Minibinder variants against a Halorussus DUF7344 protein

The surface covered by the binder was a group of target helices and an adjoining loop, with aromatic and small nonpolar side chains set among charged ones. The target was a DUF7344 domain-containing protein from Halorussus, possibly a single domain of it, and the binder was an 87-residue minibinder. All structures and binding effects described here were computed, and none was measured.

Target sequence: MTPRHSPESDGPERGRSAEVDATFAVLSAAERRHALYYLRERESATLDELATVVAGWLRAREDEAGVATPEDRERVRAELHHVHLPRLAAAGIVCYDLDSGEVTLRALPAFLDATIERSLATDRERGGGSRDAPGD

Starting binder: SSRYFRSPKIRILFREVEEAVRRLGGNPDELVKALLKIFERLSDEEVLAFLRVAQNFLAEKMPREVAREIARRAQREYFDEQFSRAQ

Backbone model:
Amino acid sequence: MTPRHSPESDGPERGRSAEVDATFAVLSAAERRHALYYLRERESATLDELATVVAGWLRAREDEAGVATPEDRERVRAELHHVHLPRLAAAGIVCYDLDSGEVTLRALPAFLDATIERSLATDRERGGGSRDAPGD
Amino acid sequence: SSRYFRSPKIRILFREVEEAVRRLGGNPDELVKALLKIFERLSDEEVLAFLRVAQNFLAEKMPREVAREIARRAQREYFDEQFSRAQ
Repeated sequence: MTPRHSPESDGPERGRSAEVDATFAVLSAAERRHALYYLRERESATLDELATVVAGWLRAREDEAGVATPEDRERVRAELHHVHLPRLAAAGIVCYDLDSGEVTLRALPAFLDATIERSLATDRERGGGSRDAPGD
Repeated sequence: SSRYFRSPKIRILFREVEEAVRRLGGNPDELVKALLKIFERLSDEEVLAFLRVAQNFLAEKMPREVAREIARRAQREYFDEQFSRAQ
């Protein structure tokens, strides 16, 4: 009798299993992904800077919408402020200073860091610009 | 006086877009490149603000959907670059 569920095969609740779940939660929103892409290269940015680049990216994918508007930027800013940055801060990934609006990247767990790199490549391909699928 | 230009920087850039249209006609690929070259001198926030002005100006000179596509392509290429590795 060797059920699949045994203490040895389940070992310590794998920190990696919890880390994977947390990584998916963090990366499930395009706004959080793009905030992290930007911060990963610059280490810090203000809420206003993030709102600008994320709004520019989101609107560029909406074929009928034209270019980003000030209203788009303010909507993205509100979502970053109220939803996305608090979630990243609660996950320990950023420090978000409400007084200055400064957002600072903390050290990324290795799995999240590697996953960000892959998600960036996918997000760039979904933009439709550079897909050269050799499988033609 | 109440001029239509809000800042000297925007007026200079508006003239550069006007000259690019005159020189390049309605060639979308070349106009996108010209816009991206102008954007190299702008902050991200200035690019976002300028894109709207540029789209409206282009729409006065060419079919609206062409102007929209040029501005959208420039926006996409510019902001995609902001998520790549910084130099």

The starting binder met the target through its fourth and fifth helices and its C-terminal tail. Each variant was made from, and compared with, the best design up to that point, called the reference. Mutations always refer to the binder.

Introducing E45W in helix 4 gave tighter predicted binding. The glutamate had formed a salt bridge with target R73, and the tryptophan packed against that arginine instead. Binder L48 also gained contact with target T69 and P70, while binder R72 lost its salt bridge to target D63. An aromatic ring can lie along an arginine side chain, which may have been worth more than an exposed charge pair. This variant became the reference.

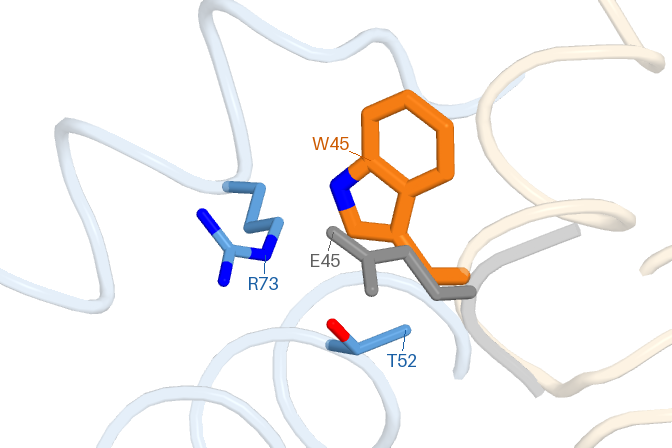
E45W is shown near target T52 and R73, with the old side chain gray, the new one orange and target residues blue. Here and below, any dashes link polar atoms that lie close in one sampled model; the text follows the consensus of the predictions, so the two can differ.

In complex with the target, the R85P variant was predicted to be roughly neutral for affinity. In the reference, this tail arginine only grazed target R42. The proline packed against target L120, and binder Q55 lost its packing on target V67. The arginine apparently had little to give up, and the reference stayed as it was.

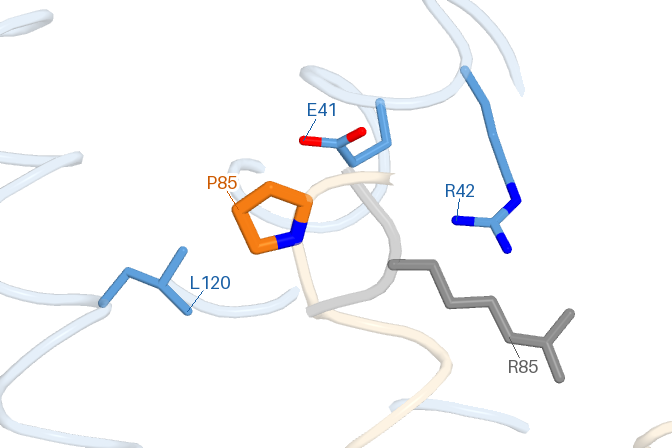
R85P is shown with target E41, R42 and L120.

Following D80K in helix 5, the binder was predicted to hold the target more tightly. The aspartate had made a salt bridge with target R61. The lysine packed on target W57 and R124 and made a backbone hydrogen bond with R124, despite their like charges. Binder R76 also reached W57, while binder Q55 and R72 lost some packing. The lysine's long hydrocarbon stem may have mattered more than its charge. D80K was carried forward.

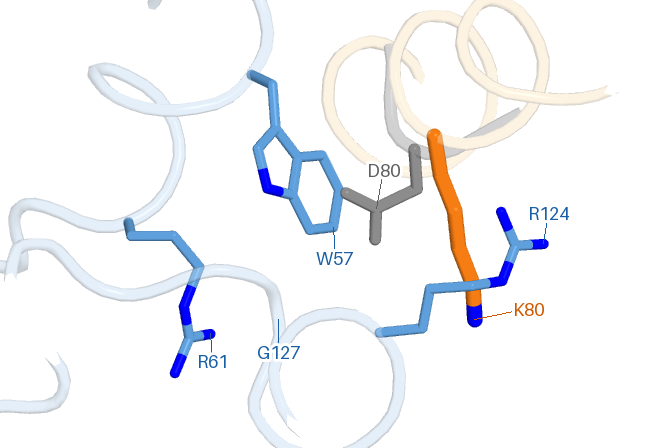
D80K is shown with target W57, R61, R124 and G127.

F79I and E81S were examined together in helix 5, and predicted binding was greatly diminished. No reliable complex could be modelled. Binder F79 had covered target T52, V53, G56 and W57, whereas E81 had only brushed target R124. Losing a broad ring over that patch seemed the likelier cause, though the mutations were not separated. Neither was kept.

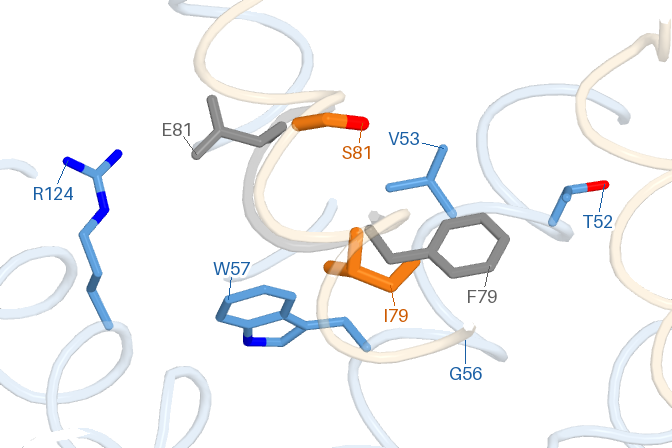
F79I and E81S are shown with target T52, V53, G56, W57 and R124.

The L48I variant, in helix 4, showed sharply reduced predicted binding. Both side chains packed on target T52, A68, T69 and P70, so the local contacts did not explain the result. Elsewhere, binder R72 lost hydrogen bonds to the backbone of target E62 and G66, and binder R68 gained one to target E64. Isoleucine branches close to the backbone and suits helices less well than leucine, which may have shifted the fit. Leucine stayed.

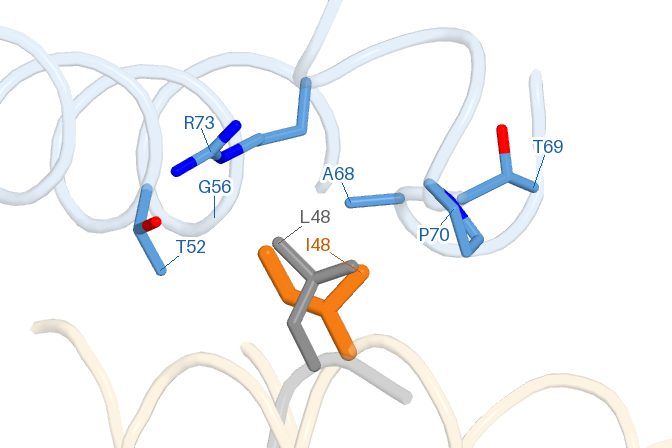
L48I is shown with target T52, A68, T69, P70 and R73.

Introducing R72A in helix 5 gave much looser predicted binding, with no dependable placement of the binder. The arginine had hydrogen-bonded to the backbone of target A60, E62, A65 and G66, where a helix runs into the loop. Exposed carbonyls at a helix end welcome a long, positively charged donor, and alanine could offer them nothing. The mutation was dropped.

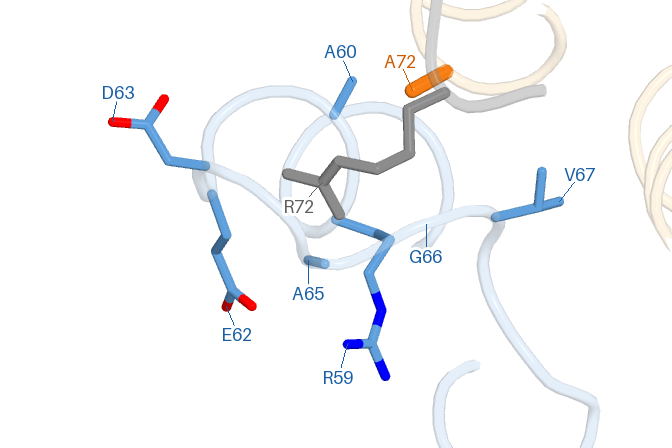
R72A is shown with target A60, E62, A65 and G66.

D44E, in helix 4, was predicted to be a strongly affinity-reducing change, and its binding mode was uncertain. The aspartate had packed against target V53. Glutamate kept the charge and added a methylene, so limited room was a possible explanation, though there was no trustworthy structure to confirm it. The reference kept D44.

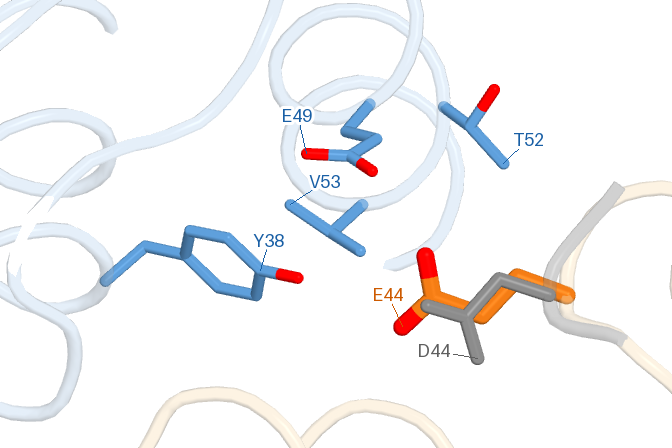
D44E, laid onto the earlier design's pose, is shown with target Y38, E49, T52 and V53.

Following K80D and A86R together, the binder was predicted to bind less tightly. Aspartate at 80 regained the salt bridge with target R61 but gave up packing on target W57 and R124. In the tail, A86 had made no steady contact, and the arginine lay against the like-charged target R42. Binder R52 also lost a salt bridge to target E71. The decline agreed with the earlier gain from D80K, but A86R could have contributed. The pair was set aside.

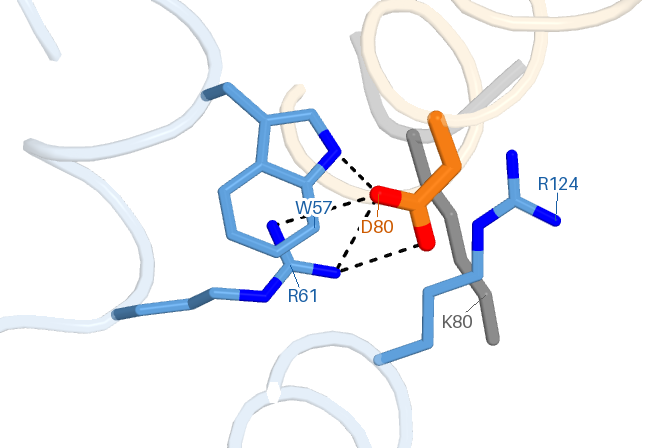
K80D is shown with target W57, R61 and R124.

Q82D was examined near the end of helix 5, and it severely diminished predicted binding, leaving no credible model of the complex. The glutamine had packed on target Y38 and V53 and made a backbone hydrogen bond with target R42. A shorter, charged side chain was probably a poor partner for that ring and valine. Glutamine was retained.

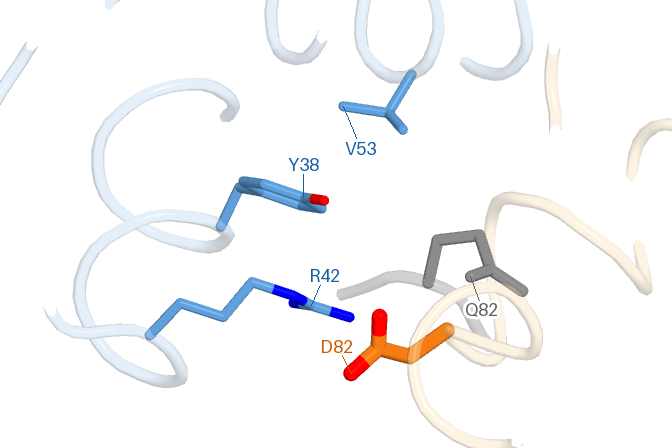
Q82D, laid onto the earlier design's pose, is shown with target Y38, R42 and V53.

The variant combining A49Q and R72K showed improved predicted binding. Position 49, in helix 4, made no lasting target contact as either residue. The lysine at 72 replaced the arginine's spread of backbone hydrogen bonds with one to target E64, and packed on target G66. It thus preserved the long, positive donor that alanine had lacked, though the contacts did not explain the gain and neither mutation was tested alone. Both entered the reference.

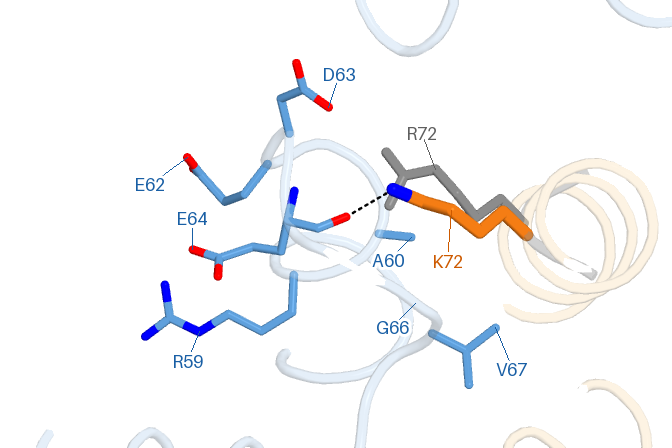
R72K is shown with target A60, E62, D63, E64 and G66.

Introducing R52A, R76I, R85P and A86R together gave tighter predicted binding. In helix 4, R52 had only skimmed target V67 and T69, whereas alanine packed on target P70. In helix 5, R76 had packed on target W57 and A60, and isoleucine sat against A60 and R61, removing a positive charge near that target arginine. P85 kept contact with target E41 without the former salt bridge, and R86 lay against target R42. Trading arginines for compact nonpolar residues may have helped, but no single mutation could be credited. All four were carried forward.

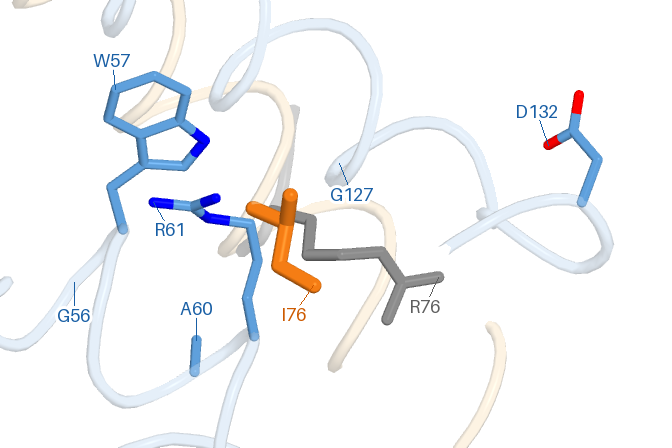
R76I is shown with target G56, W57, A60 and R61.

N27D with L48I was predicted to reduce affinity greatly. Position 27, in a binder loop, had no steady target contact before or after. Isoleucine at 48 kept target T69 and P70 and gained A68, but lost T52 and R73. Binder Q55 also lost its hydrogen bond to the backbone of target V67. The earlier result with L48I made it the main suspect, and the reference was unchanged.

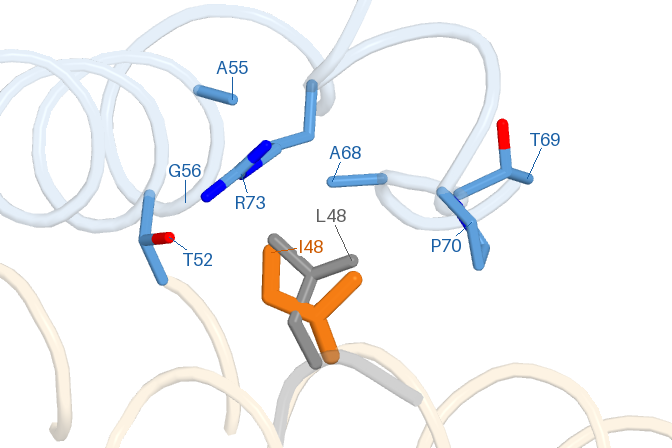
L48I is shown with target T52, A68, T69, P70 and R73.

Following L48I and K80D, the binder was predicted to grip the target less tightly. Isoleucine touched the same target residues as leucine had: T52, T69, P70 and R73. Aspartate at 80 exchanged packing on target W57 and R124 for a hydrogen bond to W57 and a salt bridge with target R61. These new polar contacts did not bring the variant level with the reference, and it was not adopted.

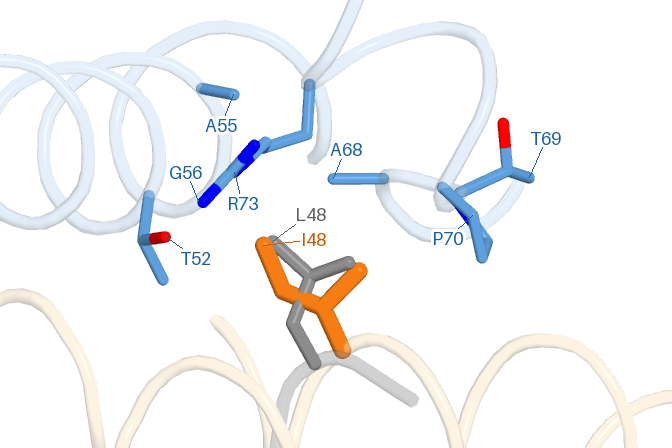
L48I is shown with target T52, T69, P70 and R73.

Q55A, A59K, K72R and S84E were examined as a set, and predicted binding fell steeply. A55 still touched target V67 but lost the glutamine's hydrogen bond to its backbone. K59 just reached target A65, where alanine had made no steady contact. R72 made only glancing contacts, without the lysine's hydrogen bonds to the backbone of target A60 and D63. E84 turned a hydrogen bond with target R124 into a salt bridge. A weaker hold on the loop backbone was a plausible cause, although no mutation was isolated. None was kept.

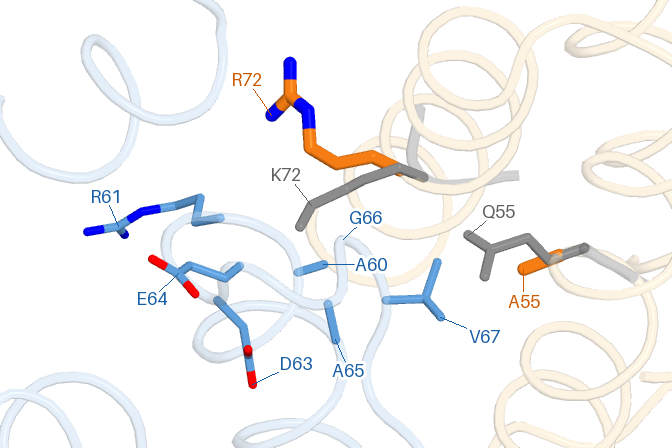
K72R and Q55A are shown with target A60, R61, D63, G66 and V67.

L48I alone, made on the current reference, showed greatly reduced predicted binding. Its target partners matched those of leucine, while binder Q55 again lost its hydrogen bond to target V67 and binder Q75 gained one to target G56. The contacts gave no clear explanation, but the repeated result suggested sensitivity to side-chain shape. The loss had been smaller when K80D accompanied L48I, so lysine's advantage at 80 may depend on context. Leucine was kept.

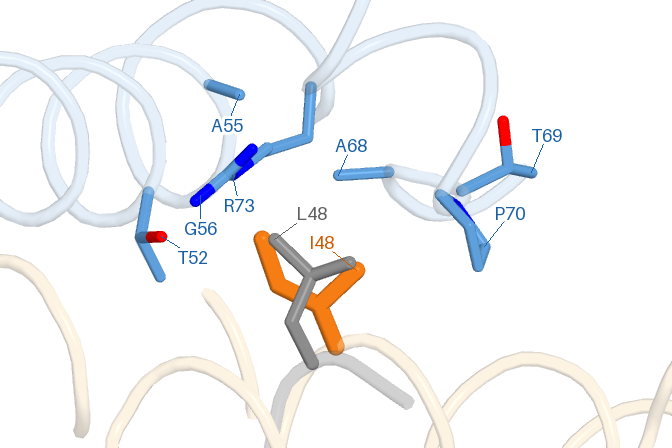
L48I is shown with target T52, G56, T69, P70 and R73.

Introducing K72M, Q75E, F79W and F83L in helix 5 gave far looser predicted binding, and the binder moved to a different pose. M72 lost the lysine's target contacts. Q75 had packed on target G56, A60, V67 and A68 and hydrogen-bonded to the A68 backbone, whereas glutamate hardly reached A68. W79 lay on target A60, away from the phenylalanine's patch. F83 had nestled among target H34, Y37, Y38, V53 and W57, but leucine only brushed the loop. With so much changed, the loss could not be assigned to one position. The variant was discarded.

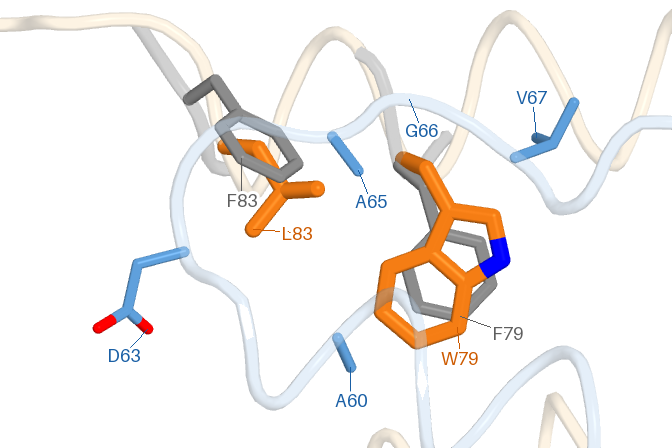
F83L and F79W are shown with target A60, D63, A65, G66 and V67, with the old binder laid onto the new pose.

The best design overall carried E45W, A49Q, R52A, R72K, R76I, D80K, R85P and A86R. It was predicted to bind far better than the starting binder, with a confidently modelled interface.

Final binder: SSRYFRSPKIRILFREVEEAVRRLGGNPDELVKALLKIFERLSDWEVLQFLAVAQNFLAEKMPREVAREIAKRAQIEYFKEQFSPRQ

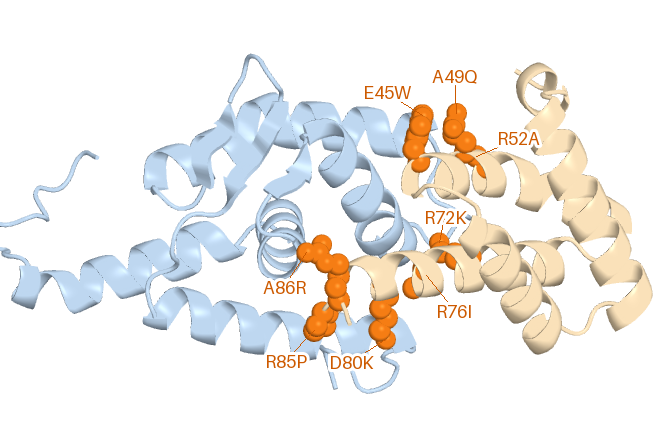
The final complex is shown with the target pale blue, the binder pale orange and side chains that differ from the start as orange spheres.

For this target, the predictions favored close packing along the helices together with hydrogen bonds to the loop backbone. On binder helix 4, they favored the short D44 beside target V53, tryptophan at 45 against target P70 and R73, and leucine at 48. On helix 5, they favored a long, positive donor at 72, glutamine at 82 against target Y38 and V53, and in most comparisons lysine at 80 along target W57 and R124. Phenylalanines at 79 and 83 covered the nonpolar patch, and glutamines at 55 and 75 held the loop backbone, though these four were only changed in combinations. A52 and I76 likewise had support only as part of a group, and position 85 tolerated proline.

The predictions argued most clearly against isoleucine at 48, alanine at 72, glutamate at 44 and aspartate at 82. They also gave little reason to pursue salt bridges at the expense of packing or backbone hydrogen bonds.